Scientist: The target is major tail protein: MKDYTYTIEVKGKTKKKTVLTFFYKGEKFGTRTSTKPPEAFEAYAVVEEPGQAPGILAVGKIKTCEQNTREMNNFYSRTGRQEKAFTILLK

The starting antibody Fv, numbered sequentially along each chain, is: VH: EVQLQQSGAELVKPGASVKLSCTSSGFTSNFYFMQWVKQRPEEGLEWIGRIFQNTGRTKYDPKFQGKATITVDTSSNTAYLQLNSLTSEDTALYYCTREDFSSFIGFEYWGQGTLVTVSA VL: DIQMTQSPASLSASVGETVTITCRASGNINGFLSWFQQKQGKSPQLLVYSASKLVDGVPSRFSGSGSGTQYSLKINSLQPEDFGTYYCQHTYGSTITFGGGTKLEIK

In silico complex, binder last:
Amino acid sequence: MKDYTYTIEVKGKTKKKTVLTFFYKGEKFGTRTSTKPPEAFEAYAVVEEPGQAPGILAVGKIKTCEQNTREMNNFYSRTGRQEKAFTILLK
Amino acid sequence: EVQLQQSGAELVKPGASVKLSCTSSGFTSNFYFMQWVKQRPEEGLEWIGRIFQNTGRTKYDPKFQGKATITVDTSSNTAYLQLNSLTSEDTALYYCTREDFSSFIGFEYWGQGTLVTVSA
Amino acid sequence: DIQMTQSPASLSASVGETVTITCRASGNINGFLSWFQQKQGKSPQLLVYSASKLVDGVPSRFSGSGSGTQYSLKINSLQPEDFGTYYCQHTYGSTITFGGGTKLEIK
């Protein structure tokens, strides 16, 4: 289920920064600021647990987000944790 | 060589707050839980809670909700445990222990412990 | 919330003996159980994870076993360095719980 949305803004005049803001069901849960341009960001990964706000695991390239997602889900599974991770594409 | 270095012993009055620190050095990964564990004199181990260093997400044992607050400063690889409204029940040795996600082994690395003494 | 009941609370034994320490969970923890050793004045040390897997460097005289709600740590041919306090711990589900501990003393 994808209730995740985001915004990407470029701020600053001479030293521009990309600001990504992340929402779950309309509620802000994370922000990331980078010197990289917006087109450098292809996906993000989140960590989710019932009853808690999501957390940002990674932001960047699709392959990196997917690798981090797999690593975290393997850890959660092998230690009996309830958390799960997901990769979400930026459009 | 990996190490978890904890802050020094605290002697505090009832009703006060204290903030303990735990600094990681020599580790190659920033993907871990930092866990906090309480041990009263001649008693067993109690899990307080943990923080996911990378996301800042916390989870607490219900007995410590409102008593403990766990935070992290990622730039210095330091986790903190704040204890509020101290009573004699809070006199204990407090450990940090690090659970790295790549190993699946569990509570592998432990700090040396910080003694908190709450004296009326 | 899953409680851990560890027994015995204390145990006296001689060097060379074999001892068994048990942990009972109030609900199924699916093998997500660890064993720790704590020597006097020292931090706990992880011995066993996933019920039966030894941490590298732990002597083979230690063995963990069990499933579901019942778990054991067996120490064959006790050595002087094995005396101390042993704790079980689970990580299954939403919380983490330690057993009450077993103090292993020289007879």

How does it sit?

Colleague: Heavy F31, F33, F52 and F101 cover a largely hydrophobic patch around target L57, M72 and F75. Salt bridges join heavy R50 to target E83, heavy R57 and K59 to target E49, and heavy E99 to target R81. The light chain meets target R78 through R81, where a helix becomes a loop. All structures and binding effects here are predictions, and experiments might disagree.

Scientist: What comes of heavy F to E at position 104 with light Y to E at position 92?

Colleague: That variant scores below the baseline, our best design so far. Heavy F104 rests against target R78 and light Y92 against target G80, and the glutamates largely give up both contacts. Light-chain hydrogen bonds to the backbone of target T79 and G80 also disappear.

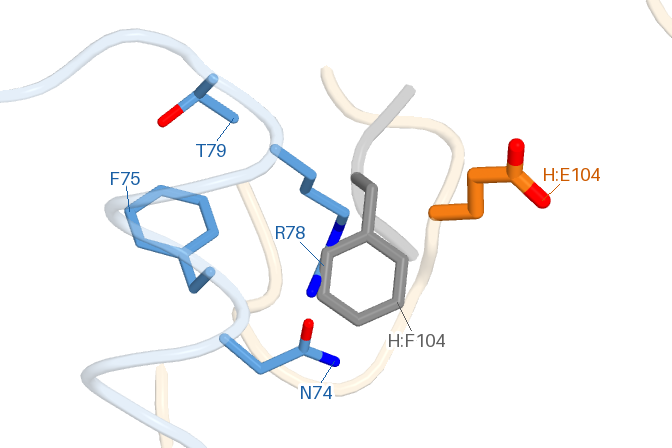
Heavy F to E at position 104, old side chain gray and new orange, with target N74, F75, R78 and T79 in blue. The close-ups each come from a single predicted structure, whose polar contacts are dashed; the description keeps to bonds found in a majority of the models.

Scientist: And heavy K to H at position 59 with heavy F to W at position 107?

Colleague: Predicted binding is far weaker. Histidine, shorter and mostly neutral, touches target E49 without lysine's salt bridge. Neither ring at heavy 107 steadily contacts the target, but the larger might disturb the antibody's own packing, so either replacement could be responsible.

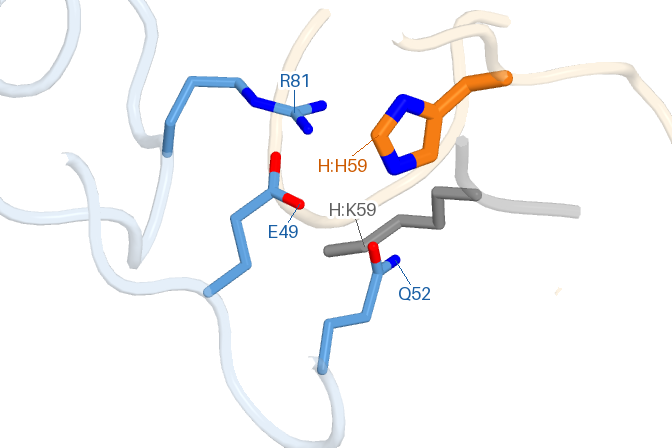
Heavy K to H at position 59, with target E49, Q52 and R81.

Scientist: What about heavy D to N at position 100?

Colleague: It scores level with the baseline, which stays. Both side chains only graze target F75, and the charge seems dispensable.

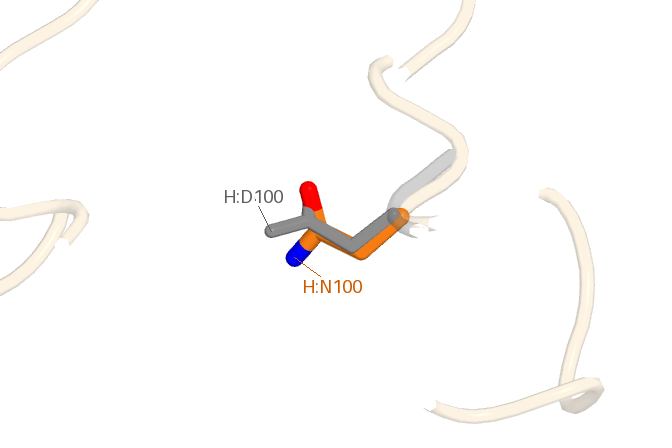
Heavy D to N at position 100, with no target residue near enough to draw.

Scientist: Heavy F to Y at position 33, plus heavy S to K at position 102?

Colleague: This scores above the baseline and replaces it. Tyrosine keeps a ring against target F75, while its hydroxyl hydrogen-bonds to target E83. The long lysine lies against target E71, which serine hardly reaches. Either or both may help.

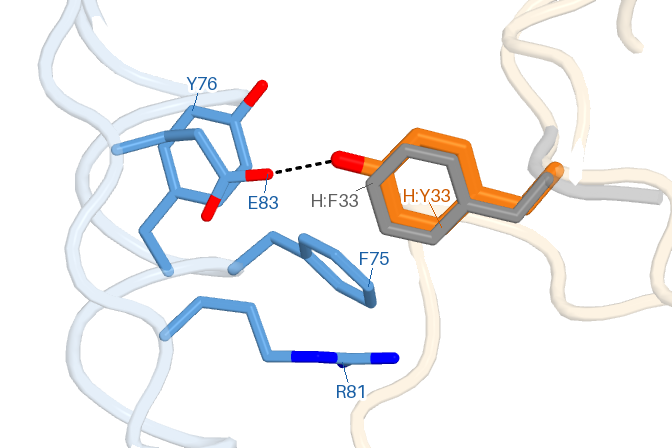
Heavy F to Y at position 33, with target F75, Y76, R81 and E83.

Scientist: How does heavy E to D at position 99 fare?

Colleague: It scores far below the baseline. Aspartate retains the target F75 contact and R81 salt bridge, but that arginine loses its contact with light T91 and sits near positively charged heavy R50. The shorter acid may hold it in a less favorable place.

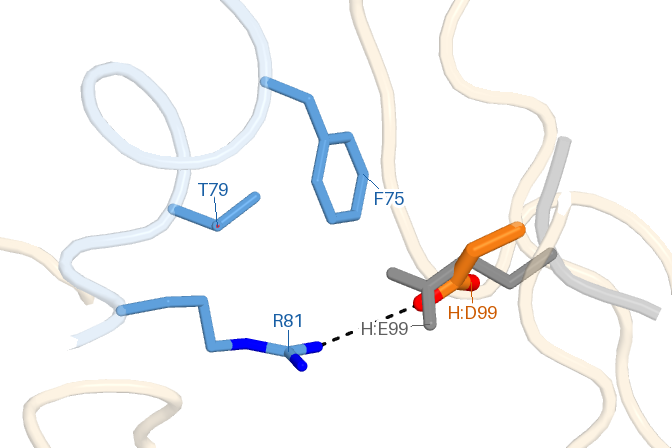
Heavy E to D at position 99, with target F75, T79 and R81.

Scientist: Take heavy F to L at position 101 with heavy F to W at position 107.

Colleague: The pair is predicted to bind more weakly. Leucine still meets target M72 and F75, while tryptophan loses a faint touch on target R81. Both variants containing heavy W107 separate that arginine from light T91 and put it near heavy R50, so tryptophan is a suspect, though never isolated.

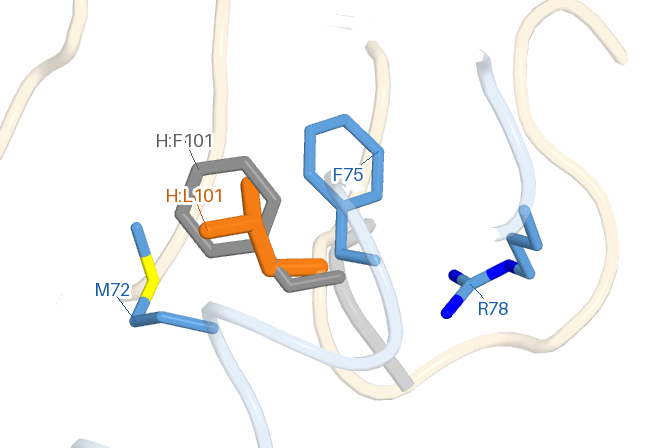
Heavy F to L at position 101, with target M72, F75 and R78.

Scientist: What does heavy N to V at position 54 do?

Colleague: It is predicted to bind more tightly and becomes the baseline. Asparagine hydrogen-bonds to the backbone of target L57, whereas valine nestles against that leucine. Hydrophobic contact apparently suits this strand, even though heavy R57 and K59 lose contacts with target E49.

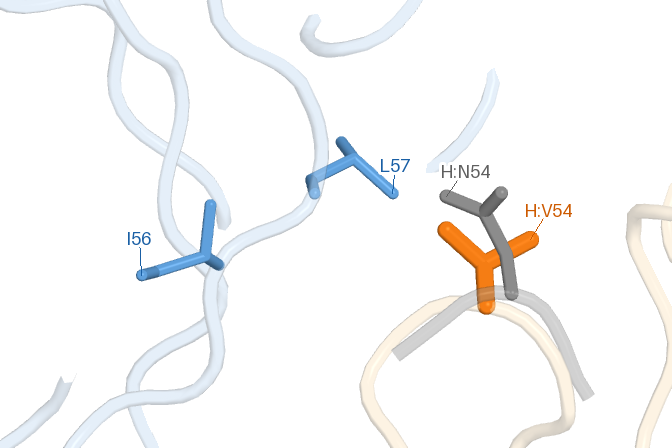
Heavy N to V at position 54, with target I56 and L57.

Scientist: Heavy R to Y at position 50, alongside heavy T to F at position 55?

Colleague: Together they score below the baseline. Phenylalanine adds target V47 to threonine's contact with target G55, but tyrosine cannot reproduce arginine's salt bridges to target E49 and E83. That loss plausibly outweighs the extra packing.

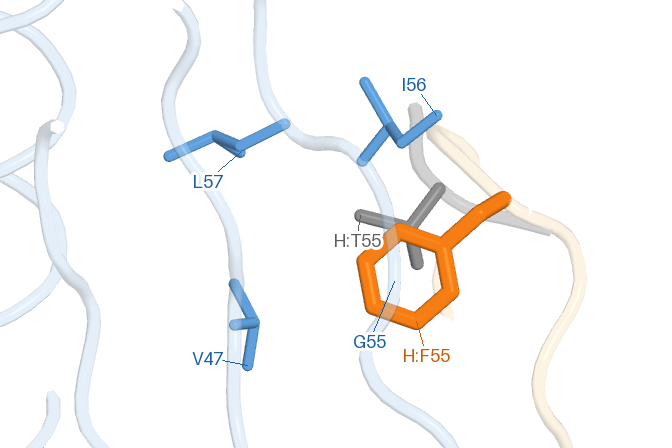
Heavy T to F at position 55, with target V47, G55, I56 and L57.

Scientist: And heavy R to Q at position 57 with light G to Q at position 93?

Colleague: Predicted binding tightens, and both join the baseline. Heavy Q57 keeps arginine's contacts with target A53 and G55, adds a hydrogen bond to the target V47 backbone, and lies against V47 and E49. An amide can both donate and accept hydrogen bonds, which suits exposed backbone. Light Q93 preserves the backbone bond to target G80, adding packing and another backbone bond at target Q82. The credit cannot be divided.

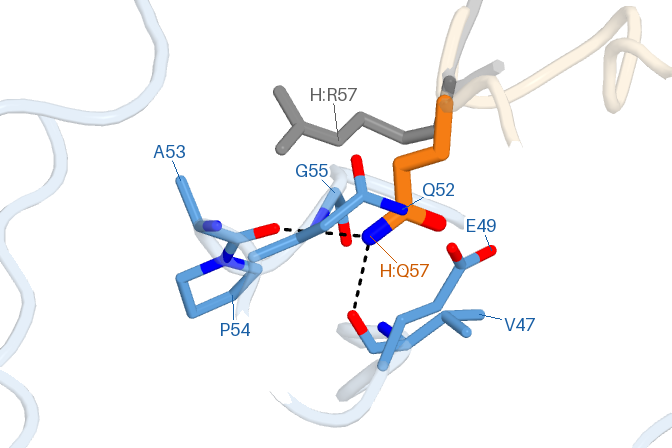
Heavy R to Q at position 57, with target V47, E49, A53 and G55.

Scientist: What about heavy N to T at position 30 with heavy F to V at position 101?

Colleague: The variant scores about the same, so neither is kept. Heavy 30 makes no lasting target contact either way. Valine still covers target M72 and F75 and also touches E71, suggesting a ring is optional here.

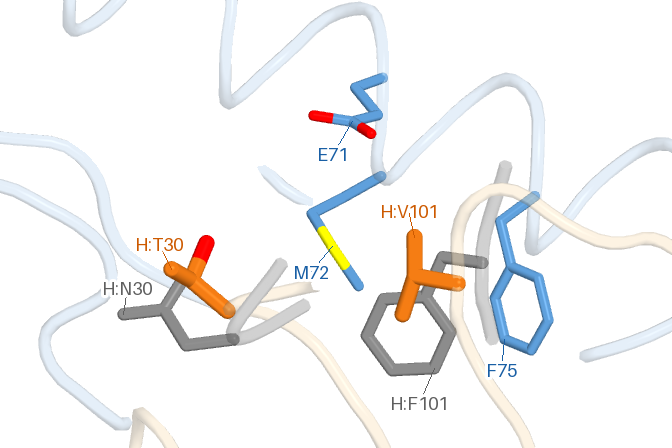
Heavy F to V at position 101 and N to T at position 30, with target E71, M72 and F75.

Scientist: Heavy F to M at position 31, and heavy F to L at position 104?

Colleague: Predicted binding hardly changes, and the baseline stands. Methionine keeps target L57, E71 and M72 but drops N68; leucine keeps target R78 but drops N74 and F75. New hydrogen bonds from the heavy backbone to target R78 may compensate.

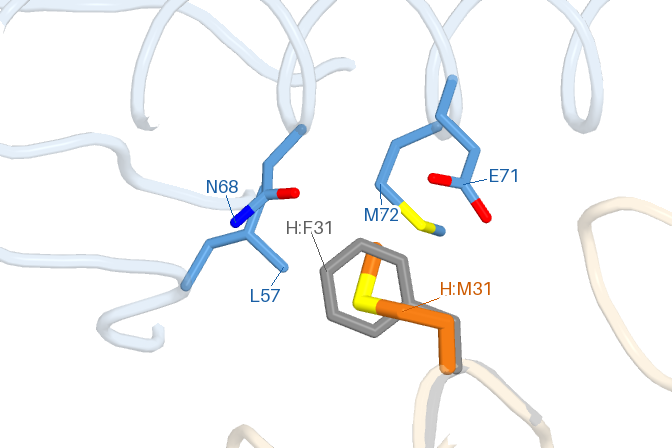
Heavy F to M at position 31, with target L57, N68, E71 and M72.

Scientist: Consider heavy F to P at position 101 with heavy K to Q at position 102.

Colleague: It roughly ties with the baseline and is not adopted. Proline maintains the contacts with target M72 and F75, and its backbone bonds to target R78. Glutamine exchanges lysine's packing against target E71 for a hydrogen bond.

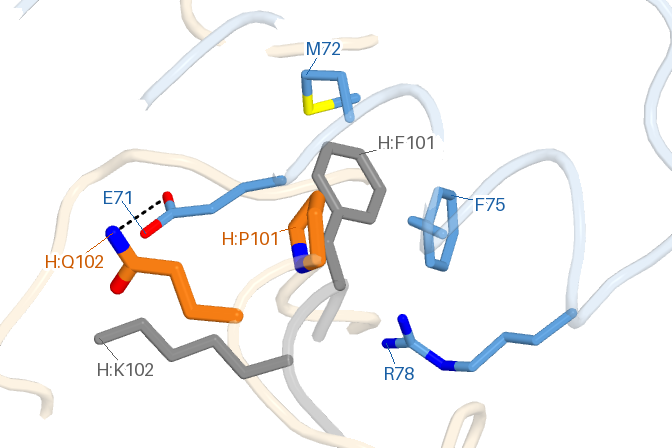
Heavy F to P at position 101 and K to Q at position 102, with target E71, M72, F75 and R78.

Scientist: What if heavy F to P at position 101 comes with light Q to K at position 93?

Colleague: That also scores about level, leaving the baseline unchanged. Proline behaves as before, and lysine reproduces glutamine's contacts with target G80 and Q82. The hydrogen bonds there use the light backbone, which probably explains the tolerance.

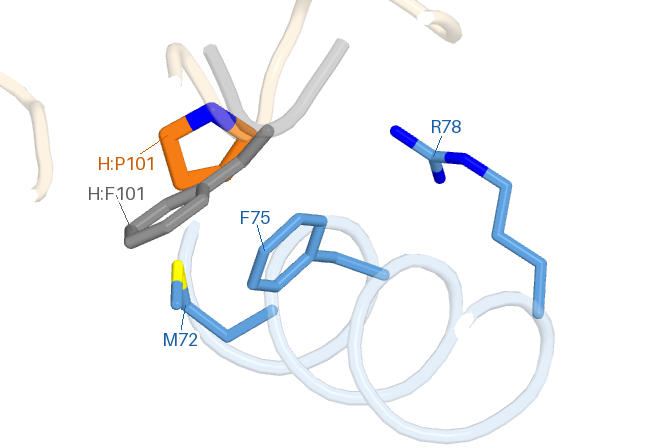
Heavy F to P at position 101, with target M72, F75 and R78.

Scientist: Heavy D to L at position 100, with light S to T at position 94?

Colleague: Weaker binding is predicted. Serine hydrogen-bonds to target E83 and the Q82 backbone; threonine merely rests against Q82, perhaps because its methyl group misaligns the hydroxyl. Leucine, like aspartate, only brushes target F75, but could share the blame.

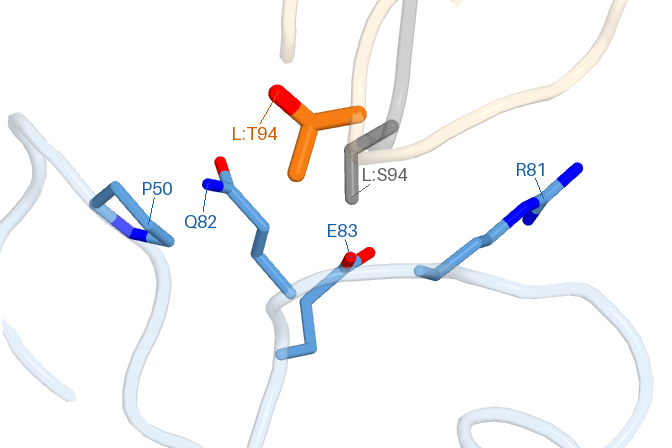
Light S to T at position 94, with target P50, R81, Q82 and E83.

Scientist: How about light I to T at position 96?

Colleague: It scores much like the baseline, so isoleucine stays. A marginal contact with target R81 vanishes, and gains and losses elsewhere appear to balance.

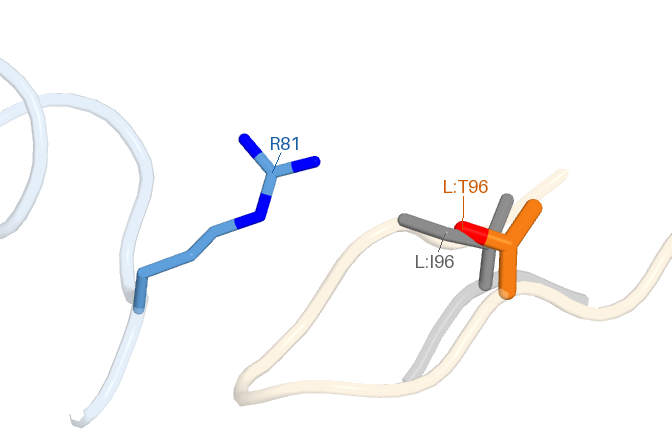
Light I to T at position 96, with target R81.

Scientist: And heavy Y to G at position 33 with heavy T to L at position 55?

Colleague: This variant scores far below the baseline. Leucine extends threonine's contacts to target I56 and L57, while heavy F52 loses its hold on that L57. Glycine removes the ring against target F75, probably leaving a gap that the added packing cannot offset.

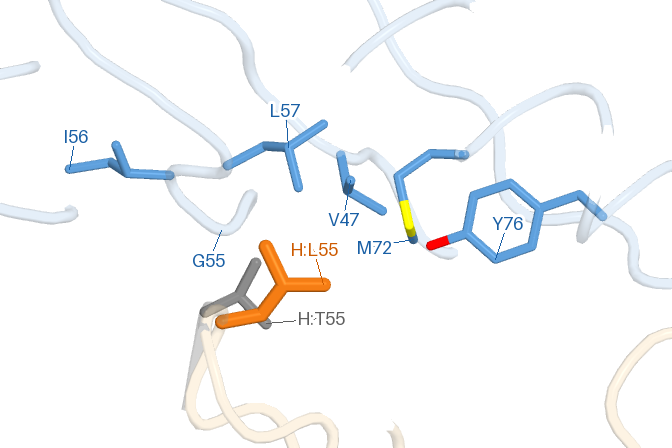
Heavy T to L at position 55, with target V47, G55, I56 and L57.

Scientist: Heavy F to D at position 52, plus light T to D at position 91?

Colleague: They are predicted to bind more weakly. Heavy D52 abandons target L57 and M72, as does heavy F31. Light D91 loses threonine's bond to the target T79 backbone and scarcely reaches target R81. An acid seems ill suited to the hydrophobic patch, though both replacements may matter.

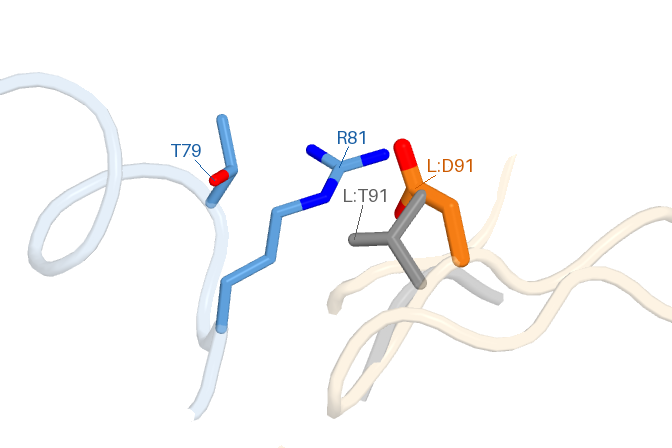
Light T to D at position 91, with target T79 and R81.

Scientist: What of heavy Y to D at position 33 with heavy F to V at position 52?

Colleague: It scores below the baseline. Aspartate trades packing against target F75 for a salt bridge to target R81, and valine falls short of target L57 and M72. The charge pair apparently cannot make up for both rings.

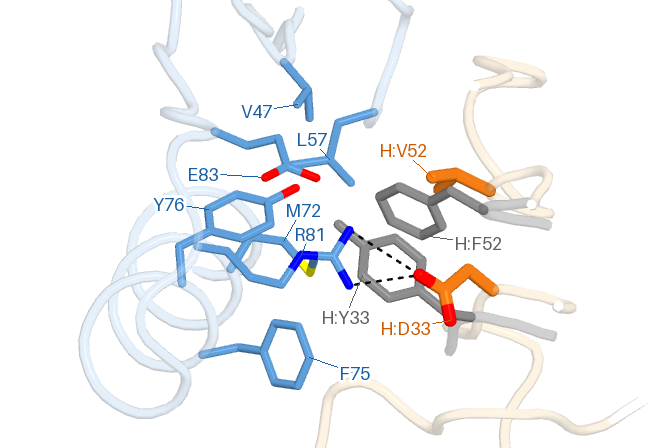
Heavy Y to D at position 33 and F to V at position 52, with target L57, M72, F75 and R81.

Scientist: Which design is best overall?

Colleague: The one carrying heavy Y33, V54, Q57 and K102 with light Q93. It scores far above the start, and its interface is confidently predicted: VH: EVQLQQSGAELVKPGASVKLSCTSSGFTSNFYYMQWVKQRPEEGLEWIGRIFQVTGQTKYDPKFQGKATITVDTSSNTAYLQLNSLTSEDTALYYCTREDFKSFIGFEYWGQGTLVTVSA VL: DIQMTQSPASLSASVGETVTITCRASGNINGFLSWFQQKQGKSPQLLVYSASKLVDGVPSRFSGSGSGTQYSLKINSLQPEDFGTYYCQHTYQSTITFGGGTKLEIK

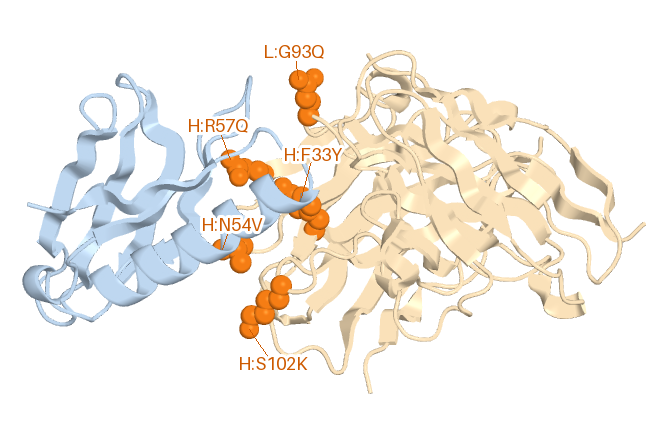
The final complex, target pale blue and binder pale orange, with changed side chains as orange spheres.

Scientist: So what does this target want?

Colleague: The predictions favor hydrophobic cover over target L57, M72 and F75, with rings at heavy 33 and 52 and valine at heavy 54. Heavy 31, 101 and 104 accept some other nonpolar side chains in the combinations tried.

Around that patch, they favor heavy R50 between target E49 and E83, and glutamate's full reach at heavy 99 for target R81. The target's exposed backbone is served by an amide at heavy 57, small hydroxyl-bearing light T91 and S94, and the backbone of light 93. Long polar side chains fit at light 93 and heavy 102, beside target Q82 and E71 respectively.

The clearest thing to avoid is shortening heavy E99. Paired replacements also argue, less directly, against removing the rings at heavy 33 and 52, losing heavy R50, putting tryptophan at heavy 107, or swapping packing residues for acids, even beside a target arginine.